# Antibody Fv substitutions against a Verrucomicrobiota S4 domain protein

The target was an RNA-binding S4 domain-containing protein from Verrucomicrobiota, or possibly one domain of it. Its binding site comprised the N-terminal tail, the end of a helix, and nearby loop and strand residues.

Target sequence: MANPNASSEPREVAVREVPIELCQFIKFGGLAESGGAAKQLVAEGGVLLNGALETRKRKQLVAGDRVTIAGQTIVVKVG

Starting antibody Fv: VH: EVQLQQSGAELVKPGASVKLSCTASGFTFKLYRMHWVKQRPEQGLEWIGRIDPSDGETRYDPKFQGKATITADTSSNSAYLQVSSLTSEDTAVYYCARSNIDDDIFLYWGQGTSVTVSS VL: DIQMTQTTSSLSASLGDRVTISCRASQDIGNYLNWYQQKPDGTVKLLIYYASKLLSGVPSRFSGSGSGTDYSLTISNLEQEDVATYFCQQVYSDPLTFGGGTKLEIK

Predicted starting complex, target first:
Amino acid sequence: MANPNASSEPREVAVREVPIELCQFIKFGGLAESGGAAKQLVAEGGVLLNGALETRKRKQLVAGDRVTIAGQTIVVKVG
Amino acid sequence: EVQLQQSGAELVKPGASVKLSCTASGFTFKLYRMHWVKQRPEQGLEWIGRIDPSDGETRYDPKFQGKATITADTSSNSAYLQVSSLTSEDTAVYYCARSNIDDDIFLYWGQGTSVTVSS
Amino acid sequence: DIQMTQTTSSLSASLGDRVTISCRASQDIGNYLNWYQQKPDGTVKLLIYYASKLLSGVPSRFSGSGSGTDYSLTISNLEQEDVATYFCQQVYSDPLTFGGGTKLEIK
């Protein structure tokens, strides 16, 4: 679970529809420059999904899911 | 394959200093924090401190301020621990460990470096 | 500083047993607690984070529980490979601190 003293403020990222794959969302939200970089971040244990370590790069996300990488949090919003 | 490879065992004299290294591979070094942990023989684990390699920011347990210095070199993907003014109390195994900057979960650990301070 | 206390420093149990290792914090740490396993060769691995979340790849016979100041690690159906020393760690506030460890042996 993210340390509350370490986290920056979450940023909502609007997506056209859910579910969206974790790695696609990371790239779309600007936290990785490519799909390959997103997959590597997930595989190496650098991604928290709703406060838990997530290593499944094709994990499906829904509205309200929170993804944290390197102190930055993005939140899935439909719209 | 994330790896943290630590430098080899050290036998050192009291009053000297030692500098230990922890070299990372398999991940983007500057995105994570590196921590150092001390374990004296037959005893528990003590957190020494951490460094954020992206900007060099450090944080120490007050017990180690003035005793330990943590640095990092992003060009070599390495973190370092220098322990100064060595005494028998510094005889220990020293571990490096990696965490995310926002969770302090030590997901990956190095193999440990044994330091023996002997007169 | 937050003190972490593991009152049992060593524990002896039989194969197949269920064992519980306790960890107490000197103040509420909000489930910001990790459990680590240190094998006899010195290898350290994460088992549990945020008090109860099992790291992927760790056998399901390990579980964590507790809240506030009182936390536990439970190992069900004890196996020979579980011979190790187990440490809790609070990560609520700096300095990060570990419990004194509980050494588990098979009798």

All structures were computed, and effects on binding were estimated from those models rather than measured. Numbering is sequential along each chain, and antibody residues are marked heavy or light. Each mutant was built on and compared with the parent sequence, the best design up to that point.

## Light Tyr49Ser

With light Tyr49Ser in place, the antibody was predicted to bind far less well than the parent sequence. This framework tyrosine had rested against target Ala52 and Leu53 and hydrogen-bonded to the Leu53 backbone. Serine was probably too short to do either, although the mutant yielded no reliable pose to confirm this.

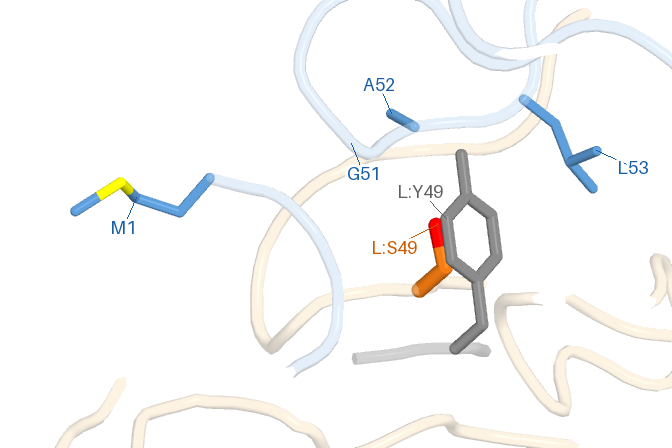
Light Tyr49Ser near target Ala52 and Leu53, with the old side chain in gray, the new one in orange and target residues in blue. In every panel, a dashed line is a polar contact in that particular model; some don't hold up in repeat predictions, and the text doesn't count them.

## Heavy Asn100Tyr

Judged against the parent sequence, the heavy Asn100Tyr mutant's predicted hold was much looser. In CDR-H3, the asparagine had hydrogen-bonded to the backbone of target Gly45 and lain against Gly46. The mutant could not be placed with confidence, but a bulky ring may not have fitted so close to the target backbone.

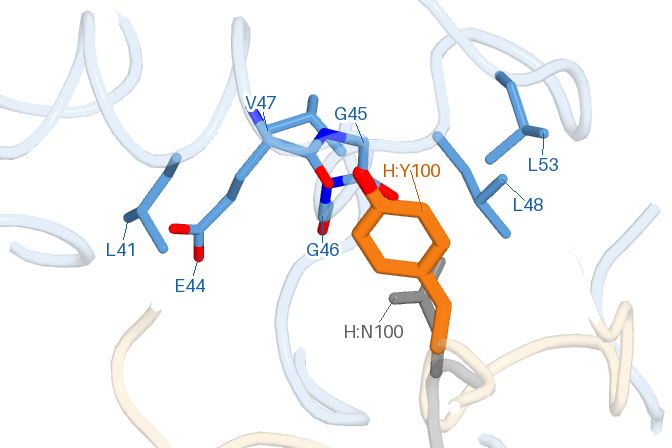
Heavy Asn100Tyr overlaid on the parent pose, near target Gly45 and Gly46.

## Heavy Asn100Gln/heavy Asp102His/light Tyr49Phe

Grafting heavy Asn100Gln/heavy Asp102His/light Tyr49Phe onto the parent sequence greatly loosened its modelled grip. All three original residues had hydrogen-bonded to target backbone: heavy Asn100 at Gly45, heavy Asp102 at Asn3 and Gly71, and light Tyr49 at Leu53. Such bonds demand precise geometry, but the new pose was uncertain and no single substitution could be blamed.

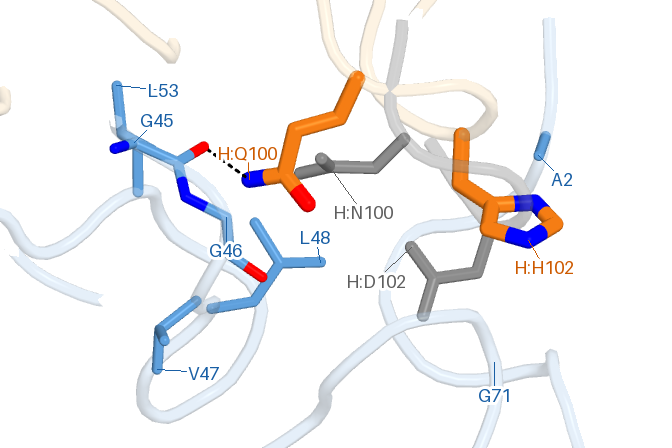
Heavy Asn100Gln and Asp102His near target Gly45, Gly46, Leu48 and Gly71.

## Light Tyr32Phe

In the light Tyr32Phe mutant, predicted recognition of the target was poorer than in the parent sequence. This CDR-L1 tyrosine had contacted target Met1 and Pro4 and hydrogen-bonded to the Ala2 backbone. Phenylalanine lacks only the hydroxyl, suggesting that this group helped hold the tail, though no dependable pose emerged.

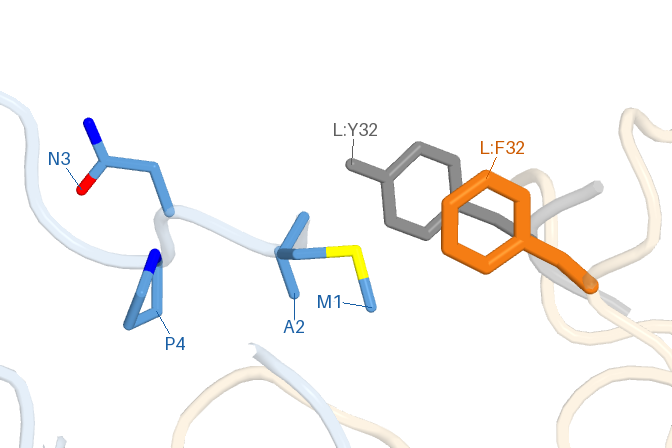
Light Tyr32Phe beside target Met1, Ala2, Asn3 and Pro4.

## Heavy Asn100Tyr/light Tyr32Asp/light Leu55Tyr

The computed grip of the heavy Asn100Tyr/light Tyr32Asp/light Leu55Tyr mutant loosened sharply. It lost the light-chain ring beside the target's tail and enlarged a CDR-L2 residue that had only grazed target Leu53. Its binding mode was unresolved. Heavy Asn100Tyr had already done badly alone and might have sufficed to cause the drop.

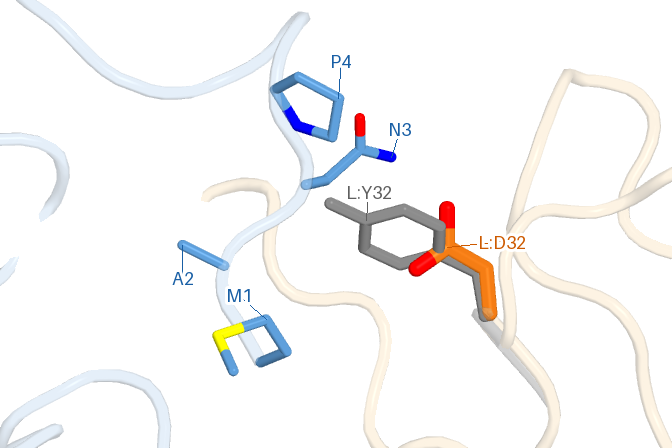
Light Tyr32Asp overlaid on the parent pose, beside target Met1 through Pro4.

## Heavy Phe27Leu/heavy Tyr108Phe/light Tyr32Val

With heavy Phe27Leu/heavy Tyr108Phe/light Tyr32Val in place, predicted binding fell far below that of the parent sequence. Heavy Phe27 had leaned on target Glu44, heavy Tyr108 had brushed Ala43 and Glu44, and light Tyr32 had held the tail. Removing rings at both helix and tail may have been costly, but the effects were inseparable and the pose unreliable.

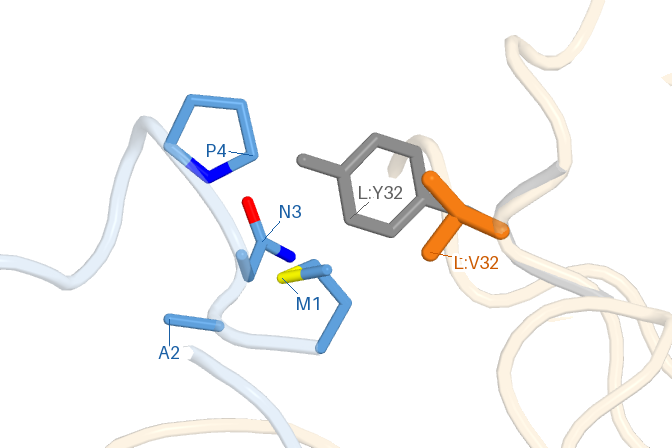
Light Tyr32Val overlaid on the parent pose, beside target Met1 through Pro4.

## Heavy Phe27Lys

Compared with the parent sequence, heavy Phe27Lys had a much weaker predicted hold. The CDR-H1 phenylalanine had lain against target Glu44, where lysine could in principle offer a salt bridge. No trustworthy pose resulted. The ring's packing, or its support of the antibody loop, probably mattered more than a complementary charge.

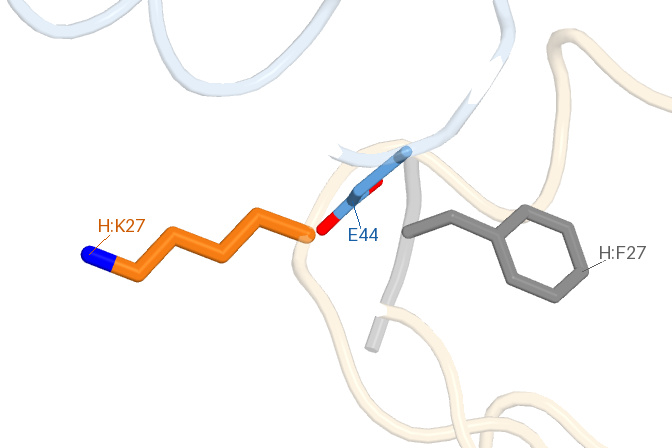
Heavy Phe27Lys beside target Glu44.

## Heavy Asp104Leu

Introducing heavy Asp104Leu improved the modelled grip, and this mutant became the parent sequence. The CDR-H3 aspartate had hydrogen-bonded to target Asn3, whereas leucine merely grazed Asn5. Elsewhere, the heavy Thr28 backbone gained a hydrogen bond to target Glu44, and light Lys53 gained one to the target Gly51 backbone. Packing was lost at target Met1 and Gly46.

Leucine's own contacts did not explain the gain. Shedding a charge that is costly to desolvate, or a small shift in the pose, may have helped.

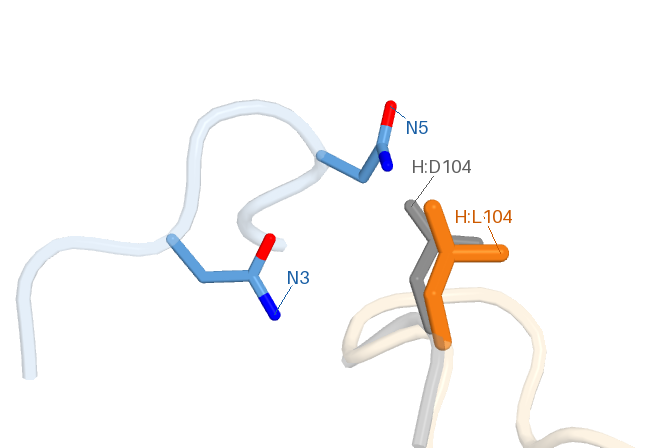
Heavy Asp104Leu near target Asn3 and Asn5.

## Heavy Asp103Ile

In the heavy Asp103Ile mutant, predicted recognition was greatly improved, and the substitution joined heavy Asp104Leu in the parent sequence. Aspartate had scarcely reached target Leu48, while isoleucine packed against it. Neighboring heavy Asp102 gained contact with target Thr68 and a hydrogen bond to the Ala70 backbone, although some contacts at target Asn3, Glu44 and Leu53 lapsed. A branched hydrocarbon likely suited the nonpolar Leu48 surface much better than a carboxylate.

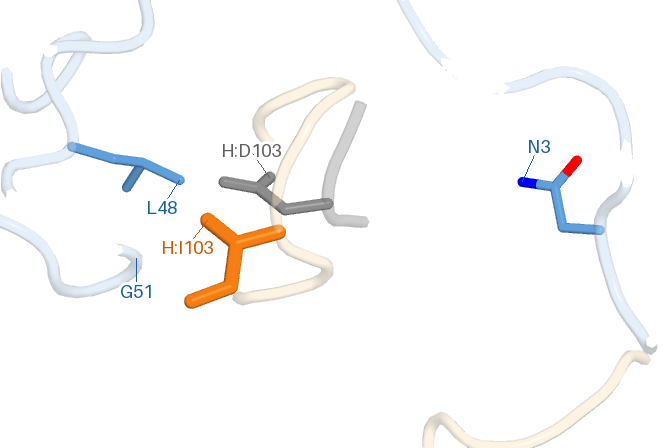
Heavy Asp103Ile near target Asn3, Leu48 and Gly51.

## Heavy Arg98Thr/heavy Asp102Leu/light Ser56Asn

The predicted grip of the heavy Arg98Thr/heavy Asp102Leu/light Ser56Asn mutant slackened greatly. Heavy Arg98 had hydrogen-bonded to the target backbone at Glu44, and heavy Asp102 at Ala70 and Gly71, while light Ser56 had only skimmed target Thr55. A short threonine and a nonpolar leucine may have forfeited those bonds, but the pose was uncertain and no substitution was isolated.

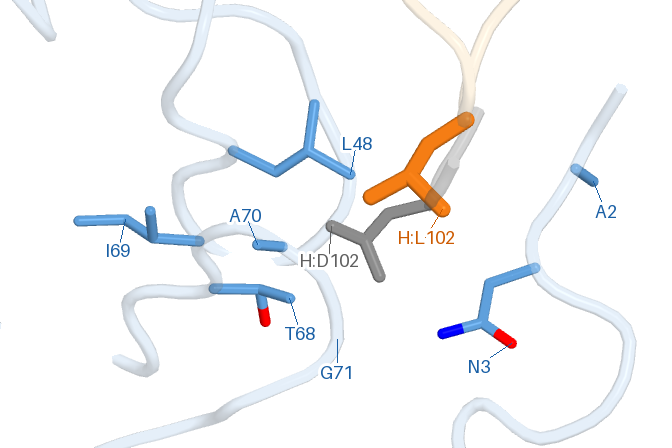
Heavy Asp102Leu near target Leu48, Thr68, Ala70 and Gly71.

## Light Asp94Tyr

With light Asp94Tyr in place, the antibody was predicted to roughly match the parent sequence, which was retained. The CDR-L3 aspartate had made no consistent target contact. Tyrosine reached target Ala2, and heavy Leu104 gained contacts with Ala2 and Asn3. These additions brought no clear benefit, perhaps because ordering a flexible tail has its own cost.

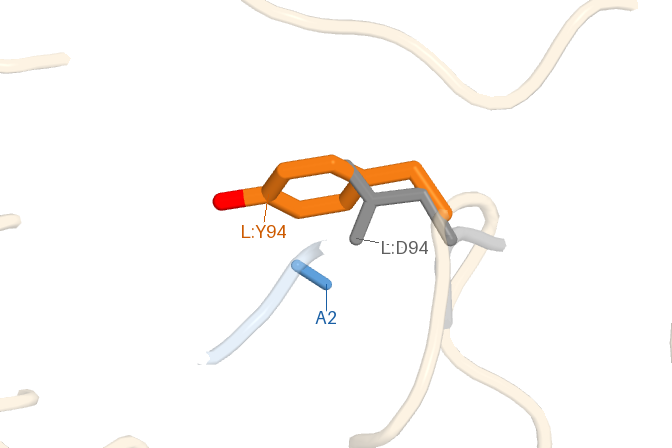
Light Asp94Tyr beside target Ala2.

## Heavy Ile105Leu

Judged against the parent sequence, the heavy Ile105Leu mutant's computed hold was about as firm, and it was not carried forward. Leucine settled against target Leu53, which isoleucine had been touching only lightly. This CDR-H3 position seemed to accept either of these equally sized hydrophobic side chains.

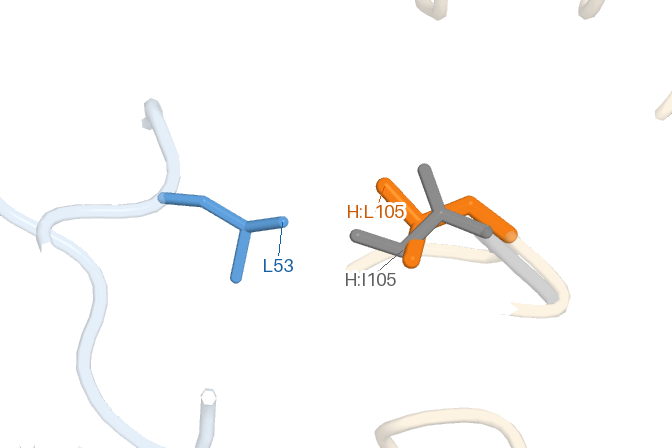
Heavy Ile105Leu beside target Leu53.

## Heavy Tyr32Phe

Grafting heavy Tyr32Phe onto the parent sequence severely weakened its predicted grip. The CDR-H1 ring still lay on target Glu44 and Gly46 and now also met Gly45, but its hydrogen bond to Glu44 was gone. A bond regained between the heavy Thr28 backbone and target Glu44 did not compensate. Because the packing survived, the hydroxyl's bond was the likeliest reason tyrosine was favored.

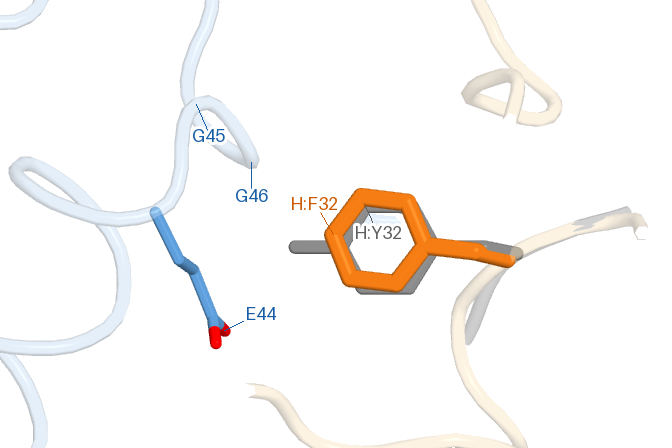
Heavy Tyr32Phe beside target Glu44, Gly45 and Gly46.

## Heavy Thr28His/heavy Arg33Tyr/light Val91Thr

In the heavy Thr28His/heavy Arg33Tyr/light Val91Thr mutant, predicted recognition improved, and all three substitutions entered the parent sequence. Heavy Thr28 had hardly met target Glu44. Histidine spread across Gln40, Leu41 and Glu44 on the target helix, hydrogen-bonding to Glu44 through both backbone and side chain. Heavy Tyr33 packed against and hydrogen-bonded to target Asn3, and light Thr91 brushed Met1 and Ala2; neither predecessor had held a steady contact in the parent.

Other contacts shifted, with heavy Asn100 and Asp102 losing their bonds to target Gly45 and Ala70, respectively. The two polar rings in CDR-H1 plausibly helped by combining packing with hydrogen bonding, but neither was tested alone.

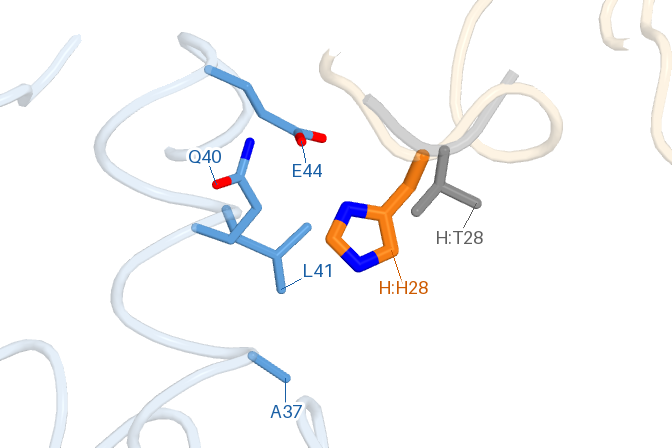
Heavy Thr28His beside target Ala37, Gln40, Leu41 and Glu44.

## Heavy Leu31Gly/heavy Tyr32His/heavy Leu104Gly

The modelled grip of the heavy Leu31Gly/heavy Tyr32His/heavy Leu104Gly mutant loosened drastically. The leucines had contacted target Ala70 and Asn3, respectively, and the tyrosine had bonded to target Glu44. Glycines remove packing surface and make loops more flexible, while histidine has less reach than tyrosine. Any of these could have contributed, and no convincing pose was obtained.

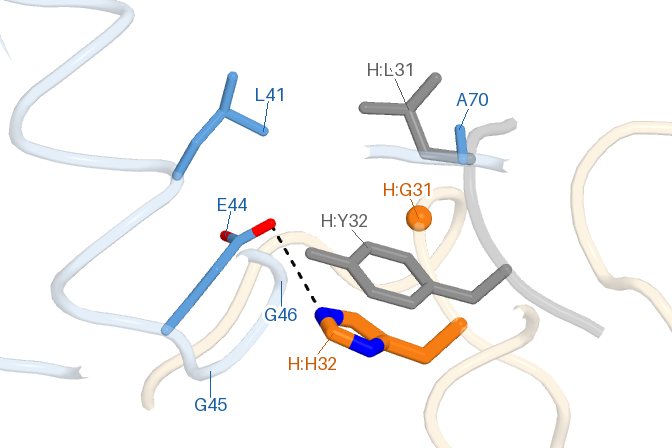
Heavy Leu31Gly and Tyr32His near target Glu44, Gly46 and Ala70.

## Heavy Asn100Thr

With heavy Asn100Thr in place, the antibody was expected to bind less well than the parent sequence. The asparagine by then only grazed target Leu48, and threonine made similarly faint contact with Gly45 and Gly46. Heavy Asp102 gained contacts, but heavy Leu31, Ile101 and Ile105 lost packing against target Ala70, Gly71 and Leu53, respectively. Direct contacts explained little, so asparagine's shape may have mattered for seating CDR-H3, which would also fit the tyrosine result.

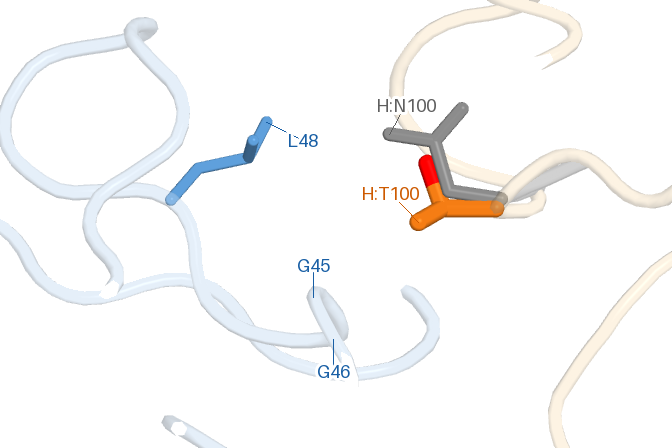
Heavy Asn100Thr near target Gly45, Gly46 and Leu48.

## Heavy Thr28His/Arg33Tyr/Asp103Ile/Asp104Leu with light Val91Thr

The best design overall carried these five substitutions. It had a confidently modelled interface and was predicted to bind far better than the starting Fv.

Final sequence: VH: EVQLQQSGAELVKPGASVKLSCTASGFHFKLYYMHWVKQRPEQGLEWIGRIDPSDGETRYDPKFQGKATITADTSSNSAYLQVSSLTSEDTAVYYCARSNIDILIFLYWGQGTSVTVSS VL: DIQMTQTTSSLSASLGDRVTISCRASQDIGNYLNWYQQKPDGTVKLLIYYASKLLSGVPSRFSGSGSGTDYSLTISNLEQEDVATYFCQQTYSDPLTFGGGTKLEIK

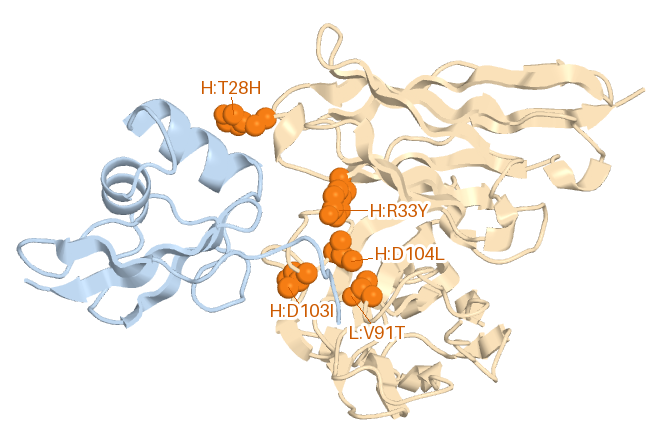
The whole final complex, with the target in pale blue, the antibody in pale orange and side chains that differ from the start as orange spheres.

## What the predictions favored

Around target Glu44, the predictions favored rings and hydrogen-bond donors: heavy Phe27 for packing and heavy Tyr32 with its hydroxyl. Heavy His28 and Arg98 also bonded there, though they were varied only in combinations.

At target Leu48 and Leu53, they favored hydrophobic partners: isoleucine at heavy 103, isoleucine or leucine at heavy 105, and light Tyr49, which also bonded to the target backbone. Within CDR-H3, leucine was preferred to aspartate at heavy 104, while the best design kept polar Asn100 and Asp102. Tyrosines at light 32 and heavy 33 met the target's tail, although extra contact there did not guarantee a gain.

The predictions argued against removing the hydroxyl from either chain's Tyr32, exchanging interface rings for small or charged side chains, and replacing heavy Asn100 with a bulkier or branched residue.